The target is DNA-binding protein HU from Bacteroidaceae, a small bacterial protein that bends and compacts DNA.

Target sequence, possibly a single domain of the protein: MNKTELIKEVALKGKLSFREAGYALDVIIDTITETMQKGENITLVGFGSFVIQERKERNGHNPSTGGSMVIPAKRQVKFRPGSKMRLG

Starting binder, a 65-residue minibinder: DLIKEAESLEGDDMKKLEKVVEKMPSPMVARLVRKSFSKVRKPYSGKSAFRIAKVILLIFLRLNQ

Predicted structure:
Amino acid sequence: MNKTELIKEVALKGKLSFREAGYALDVIIDTITETMQKGENITLVGFGSFVIQERKERNGHNPSTGGSMVIPAKRQVKFRPGSKMRLG
Amino acid sequence: DLIKEAESLEGDDMKKLEKVVEKMPSPMVARLVRKSFSKVRKPYSGKSAFRIAKVILLIFLRLNQ
């Protein structure tokens, strides 16, 4: 399922035009995206959680030299599916 | 239940939708819904804004059910 197909489903079920449903979806996506960019986790109990995962600076293996090297700290957004999304 | 309450709302009065938001158990999700409502009000007004906002509210209610 791609974005266009999802918008059609929202329009049908919400009794919206395609344009209105596309905007509704965009607003939801933008709200979630902006909240995560501010560093705030989102918990949607019946769906899942959007969390910030930080990997601390650490030493790693340099395959070119066989020695250690510094791997810089990194932040990333992860989605953790809730129990209702389990396949089984 | 809040989903049925929201589904029954009609018209163009955004205050009716905001009353459902006030009853949501998660303050964080209520904040997301209110932020979303402010975005809708910029390009839409009247019944169009109400319809779009109602769908957004119903989606967030279902995601947090």
């Amino acid at each position: 399922m791609n974005k266009t197909e999802l918008i059609k489903e929202v329009a049908l079920k919400g009794k919206l035009s395609f344009r209105e449903a596309g905007y509704a979806l965009d607003v939801i996506i933008d709200t979630i995206t902006e909240t995560m960019q501010k560093g705030e986790n989102i918990t949607l109990v019946g769906f899942g959680s959007f969390v910030i995962q930080e990997r601390k600076e650490r030493n790693g293996h340099n395959p070119s030299t066989g020695g250690s090297m510094v791997i810089p700290a990194k932040r990333q957004v992860k989605f953790r599916p809730g129990s209702k999304m389990r396949l089984g | 239940d809040l989903i049925k309450e929201a589904e029954s709302l009609e018209g163009d009065d955004m205050k009716k939708l905001e009353k459902v938001v006030e009853k949501m158990p998660s303050p964080m999700v209520a904040r997301l819904v209110r932020k979303s409502f402010s975005k809708v009000r910029k390009p839409y007004s009247g019944k169009s804004a109400f319809r779009i906002a109602k769908v957004i509210l119903l989606i967030f209610l279902r995601l947090n059910q």

The site on the target runs along a helical face, including Tyr23, Ala24, Val27, Ile28 and Thr31, and continues onto strand and loop residues from Ile42 to Phe47. The binder meets it mainly with its third and fourth helices. All structures here are computed, and every effect on binding is a judgement drawn from a model of the interface, with nothing measured. Each variant adds one mutation to the baseline, the best binder so far, and is compared with it.

## Variant 1: Lys35 to Arg

Does Lys35 to Arg, in the binder's third helix, push affinity up or down?

Result: Neither direction, the prediction suggests. Lysine rests against target Thr31 and forms a salt bridge with Glu34. Arginine instead pairs with target Glu40 and hydrogen-bonds to Thr35, while staying near the like charge of Lys38. The trade appears even, and the baseline keeps lysine.

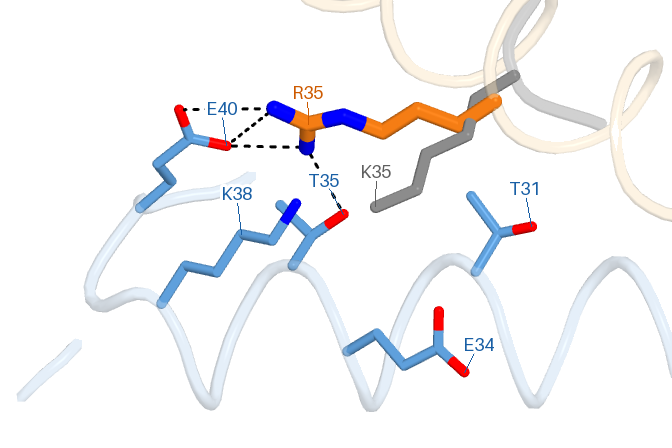
Binder Lys35 (gray, the old side chain) to Arg (orange, the new one), with target Thr31, Glu34, Thr35, Lys38 and Glu40 in blue. In every panel, a dashed line is a polar contact in that particular model; the text follows the consensus of the predictions, so the two can differ.

## Variant 2: Leu63 to Met

Suppose we change Leu63 to Met in the binder's fourth helix. Is that an upgrade for binding?

Result: Yes, a predicted upgrade, and Met63 enters the baseline. Both residues lie against target Leu44 and Phe47 and make backbone hydrogen bonds with Gly46 and Phe47. The contacts do not explain the gain, though the longer, more flexible methionine may fit this nonpolar patch better.

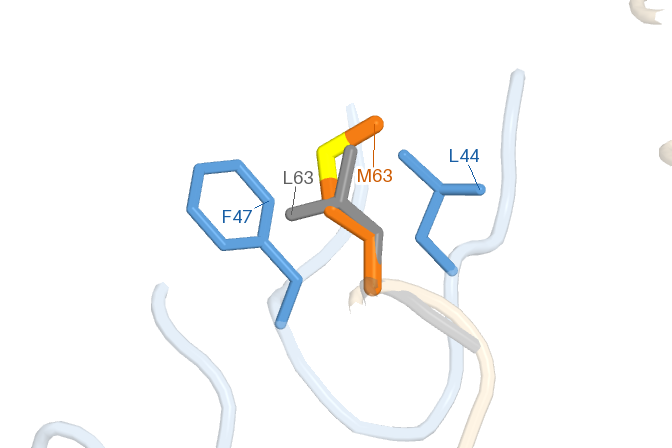
Binder Leu63 to Met, with target Leu44 and Phe47.

## Variant 3: Ile56 to Tyr

What verdict would you give Ile56 to Tyr, in the binder's fourth helix?

Result: Strongly unfavourable; predicted binding falls sharply. Isoleucine nestles against target Ala24, Val27 and Ile28. With tyrosine, the binder cannot be placed reliably, so its new contacts are unknown. A large ring with a polar tip is probably too much for this close, nonpolar fit.

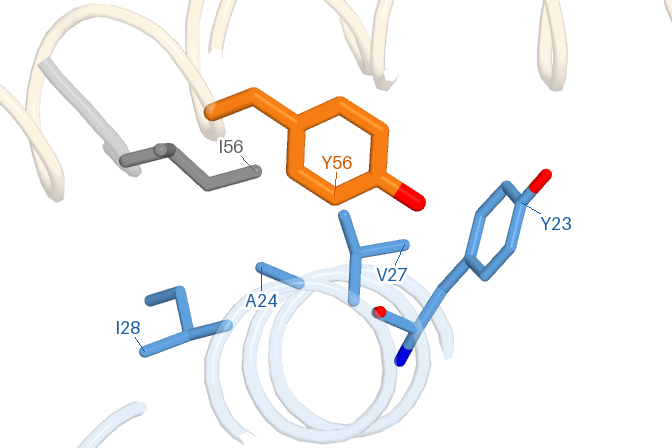
Binder Ile56 to Tyr, with target Tyr23, Ala24, Val27 and Ile28.

## Variant 4: Ser36 to Val

Would Ser36 to Val, in the binder's third helix, tighten or loosen the grip on the target?

Result: Loosen it greatly, as modelled. Serine hydrogen-bonds to target Thr31. Valine touches target Val27 and Thr31 but has no hydroxyl for that bond. Binder Leu32 also loses contact with target Thr31, and binder Ile56 with target Val27, suggesting that the branched side chain disturbs its neighbours.

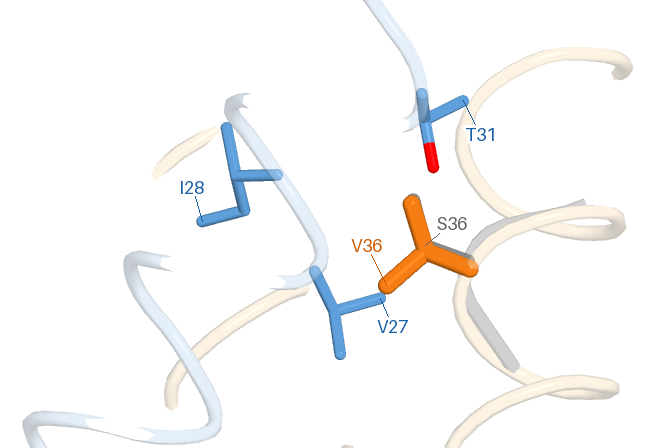
Binder Ser36 to Val, with target Val27, Ile28 and Thr31.

## Variant 5: Leu32 to Arg

Evaluate Leu32 to Arg in the binder's third helix: better binder, worse binder, or equivalent?

Result: A far worse binder, by prediction. Leucine covers target Thr31, Thr35 and Ile42, whereas the arginine variant yields no trustworthy arrangement of the complex. The likely difficulty is fitting a long, charged side chain where a nonpolar one lies snugly.

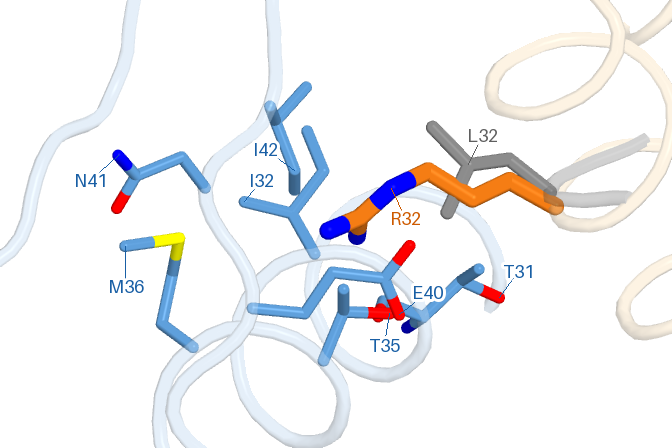
Binder Leu32 to Arg, overlaid on the baseline's pose, with target residues including Thr31, Thr35 and Ile42.

## Variant 6: Asn64 to Phe

In your opinion, does Asn64 to Phe, at the end of the binder's fourth helix, move affinity up or down?

Result: Down, in the prediction. In this baseline, asparagine touches target Leu44 and hydrogen-bonds to the backbone of Val45. Phenylalanine only leans on Val45, and binder Met28 loses its contact with target Thr43. The ring apparently cannot make up for the polar bond.

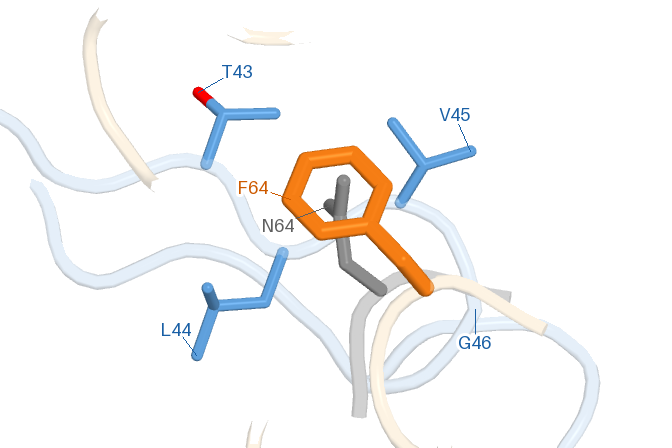
Binder Asn64 to Phe, with target Thr43, Leu44, Val45 and Gly46.

## Variant 7: Leu32 to Val

Suppose someone changes binder Leu32 to Val. Would that upgrade binding?

Result: No, a large predicted downgrade. Valine keeps target Thr31 but no longer reaches Thr35 or Ile42. New contacts from binder Lys39 to target Thr31 and binder Val40 to target Val27 do not compensate. Position 32 seems to need leucine's reach as well as its nonpolar character.

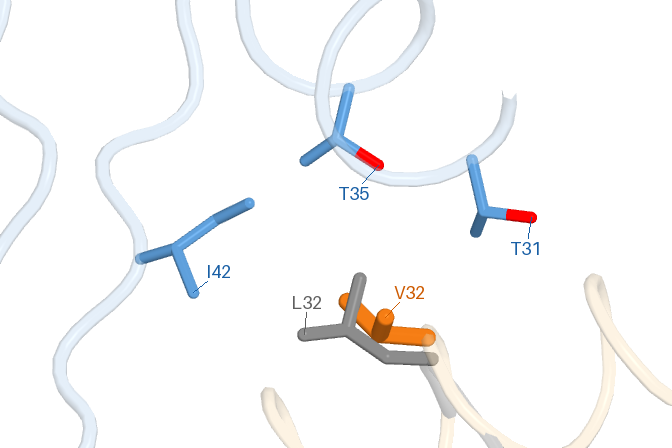
Binder Leu32 to Val, with target Thr31, Thr35 and Ile42.

## Variant 8: Tyr44 to Asp

What is your verdict on Tyr44 to Asp, in the loop between the binder's third and fourth helices?

Result: Unfavourable; computed binding goes down. Tyrosine lies against target Tyr23, while aspartate finds no lasting partner. Binder Val40 shifts from target Tyr23 to Val27, binder Lys39 gains target Asp30, and binder Val55 loses target Gly14. Losing the contact between two aromatic rings is a plausible cause.

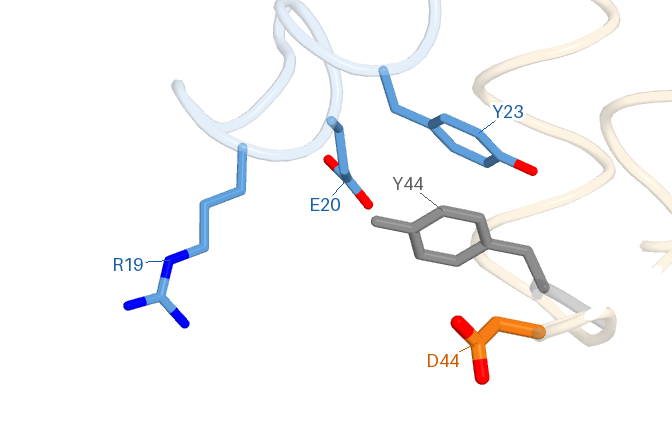
Binder Tyr44 to Asp, with target Arg19, Glu20 and Tyr23.

## Variant 9: Pro43 to Gly

Would Pro43 to Gly, at the end of the binder's third helix, tighten or loosen its hold?

Result: Tighten it, by prediction, so Gly43 joins Met63 in the baseline. Proline rests on target Tyr23, which glycine only grazes. Meanwhile binder Lys39 gains target Asp30 and binder Val40 gains target Val27. A more flexible backbone may let the helix settle, but both contacts also appear with Tyr44 to Asp, so they alone do not ensure a gain.

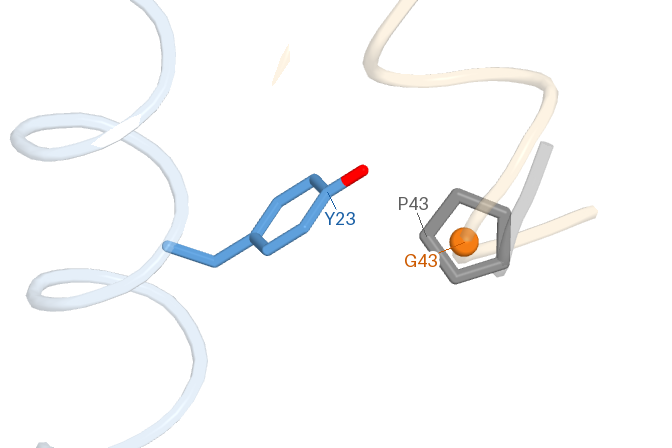
Binder Pro43 to Gly, with target Tyr23.

## Variant 10: Asn64 to Ile

Evaluate binder Asn64 to Ile: better, worse, or equivalent?

Result: Much worse in predicted binding. Isoleucine touches target Leu44 but gives up the hydrogen bond to the Val45 backbone. Next door, binder Met63 loses its backbone bond to target Gly46. With two nonpolar replacements faring poorly, asparagine's hydrogen bond looks important.

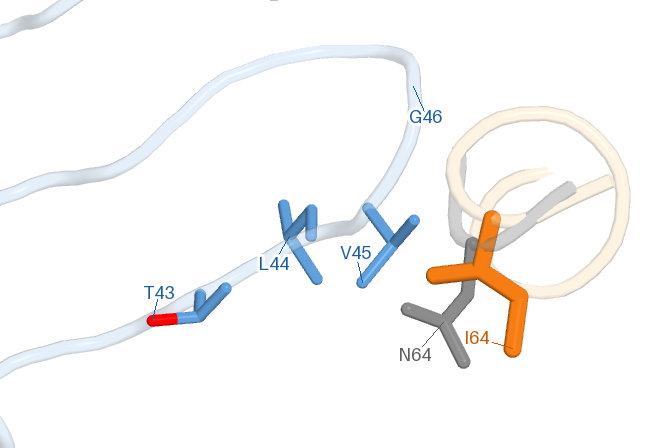
Binder Asn64 to Ile, with target Thr43, Leu44, Val45 and Gly46.

## Variant 11: Ser36 to Asn

Do you expect binder Ser36 to Asn to send affinity up or down?

Result: Far down, as computed. Serine bonds to target Thr31, and although asparagine can also form hydrogen bonds, this variant has no dependable placement on the target. Valine and asparagine are both larger than serine, which suggests that space here is tight.

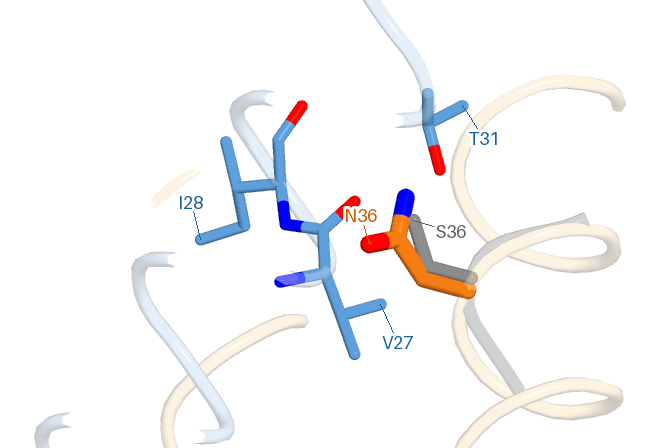
Binder Ser36 to Asn, with target Val27, Ile28 and Thr31.

## Variant 12: Lys35 to Glu

Suppose the mutation is binder Lys35 to Glu. Is that an upgrade?

Result: No, a downgrade in modelled binding. In the current baseline, lysine's only notable interaction is its nearness to the positive target Lys38. Reversing the charge might seem helpful, yet glutamate merely brushes target Thr31, Thr35 and Lys38, forming no salt bridge. Binder Arg51 gains a contact with target Leu16. Nearby target Glu34 and Glu40 may repel the new acid.

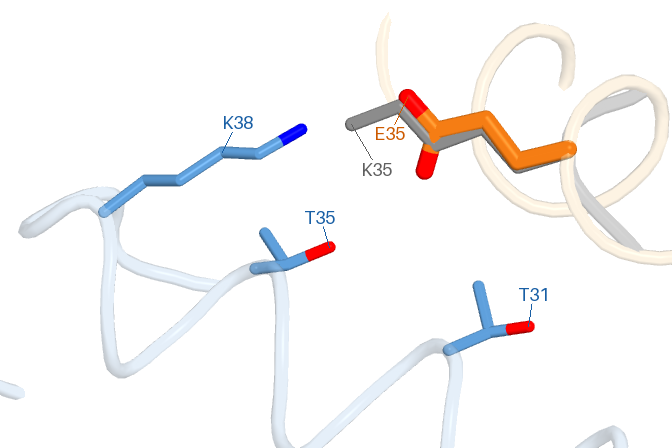
Binder Lys35 to Glu, with target Thr31, Thr35 and Lys38.

## Variant 13: Val55 to Ala

How would you judge Val55 to Ala, in the binder's fourth helix?

Result: Very unfavourable; predicted binding drops steeply. Valine spans target Gly14 and Leu16, whereas alanine reaches only Leu16. Because glycine has no side chain, the binder probably has to supply the bulk that fills this spot.

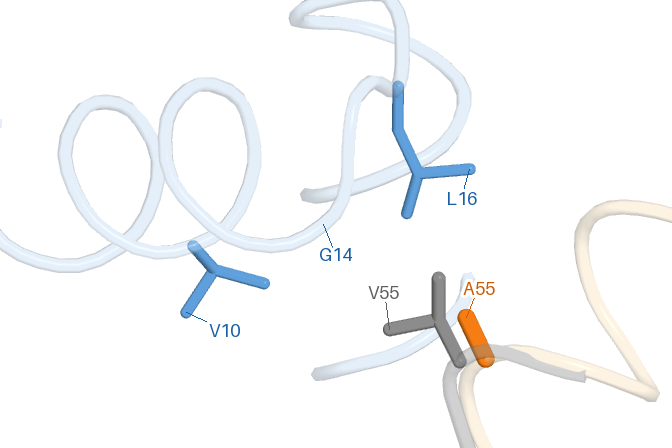
Binder Val55 to Ala, with target Val10, Gly14 and Leu16.

## Variant 14: Gln65 to Ser

Would Gln65 to Ser, at the binder's C-terminus, tighten or loosen the grip?

Result: Likely neither, according to the prediction, and glutamine stays. Both residues make a hydrogen bond to target Lys84 through the backbone, which may be why the side chain matters little in this swap.

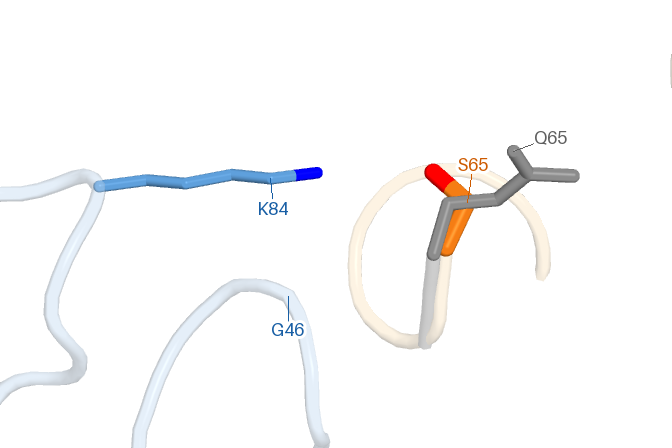
Binder Gln65 to Ser, with target Gly46 and Lys84.

## Variant 15: Lys35 to Asp

Assess binder Lys35 to Asp: better, worse, or equivalent?

Result: A worse binder, as modelled. Aspartate removes the positive charge beside target Lys38 but makes only a glancing contact with Thr31. It echoes glutamate, supporting the inference that negative charge is unwelcome near this partly acidic edge of the site.

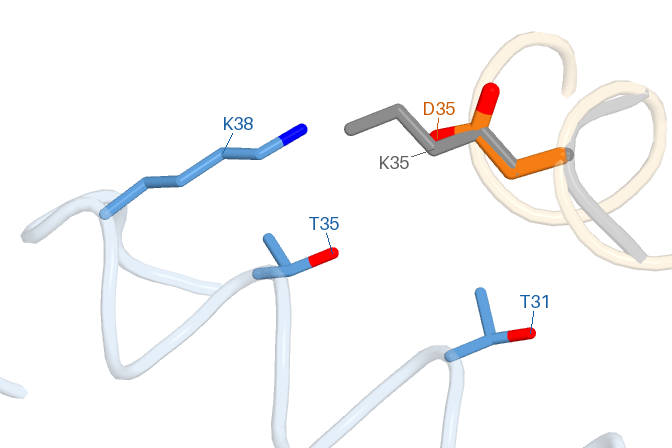
Binder Lys35 to Asp, with target Thr31, Thr35 and Lys38.

## Variant 16: Met28 to Ser

Which way does Met28 to Ser, in the binder's third helix, push affinity?

Result: Down, by a wide predicted margin. Methionine lies across target Ile42 and Thr43, while serine keeps no consistent contact. The short, polar side chain presumably leaves this part of the target's strand uncovered.

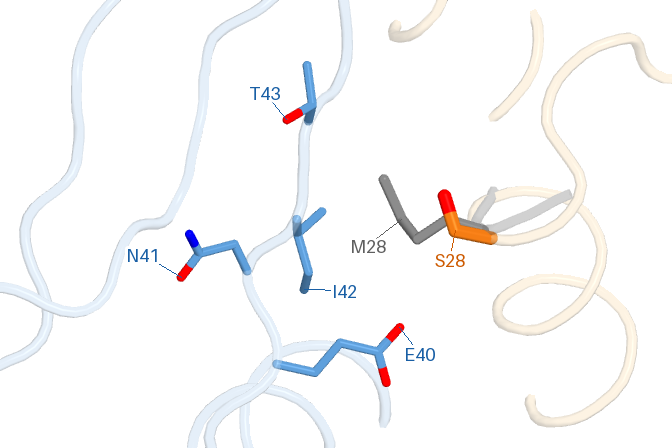
Binder Met28 to Ser, with target Glu40, Asn41, Ile42 and Thr43.

## Variant 17: Lys35 to Ile

Suppose we swap binder Lys35 to Ile. Would binding get an upgrade?

Result: No, the prediction is more of a wash, and lysine stays. Isoleucine removes the like charge near target Lys38 and rests on Thr31, while binder Tyr44 gains a contact with target Glu20. Positive charge thus seems dispensable here, so the acids probably suffer from their own negative charge.

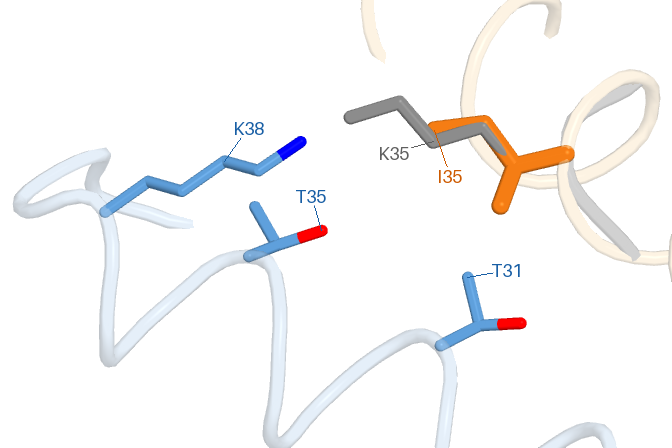
Binder Lys35 to Ile, with target Thr31, Thr35 and Lys38.

## Variant 18: Tyr44 to Thr

What verdict does binder Tyr44 to Thr deserve?

Result: Highly unfavourable; expected binding is much lower. Threonine hardly reaches target Tyr23, against which tyrosine sits firmly. Since both a neutral and an acidic replacement lose ground, the missing ring is the likeliest shared cause.

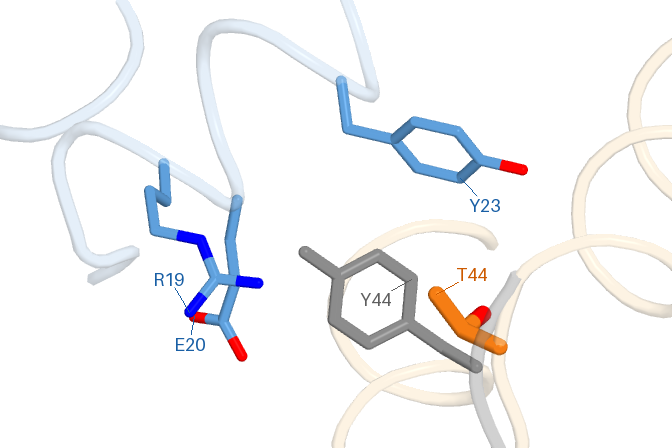
Binder Tyr44 to Thr, with target Arg19, Glu20 and Tyr23.

## The final design

The best design carries Leu63 to Met and Pro43 to Gly. It is predicted to bind far better than the starting binder, and its interface is modelled with confidence.

Final sequence: DLIKEAESLEGDDMKKLEKVVEKMPSPMVARLVRKSFSKVRKGYSGKSAFRIAKVILLIFLRMNQ

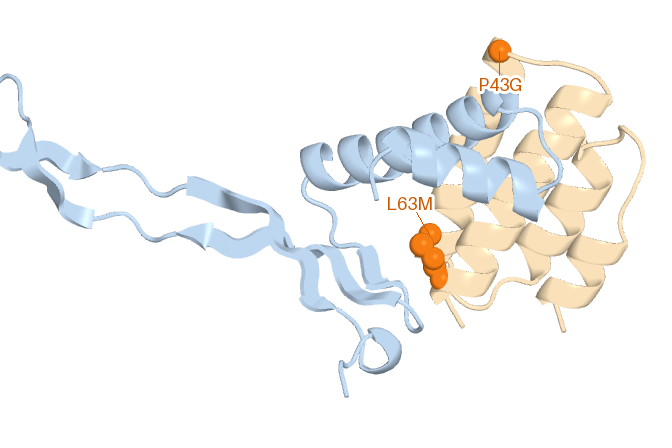
The whole final complex, with the target in pale blue, the binder in pale orange and the mutated positions, Gly43 and Met63, as orange spheres.

## What this target wants

The predictions favor nonpolar side chains of well-matched size at the heart of the interface. Binder Met28 and Leu32 cover the area around target Ile42, binder Val55 fills in beside target Gly14, and binder Ile56 fits against target Ala24, Val27 and Ile28. At binder position 63, methionine outperforms leucine against target Leu44 and Phe47. Near target Tyr23, the favored binder pairing is an aromatic Tyr44 with a flexible Gly43.

They also favor keeping two polar contacts: the small binder Ser36 to target Thr31, and binder Asn64 to the backbone of target Val45. Binder Arg31, Lys39 and Arg51 form modelled salt bridges with target Glu40, Glu34 and Glu20, respectively, though no variant tests them. There is more freedom at binder position 35, which accepts lysine, arginine or isoleucine, and at 65, which accepts glutamine or serine.

In the binder, the predictions argue against shrinking residues 28, 32, 44 or 55, enlarging 36 or 56, placing arginine at 32 or an acid at 35, and trading the hydrogen bonds at 36 or 64 for nonpolar contact.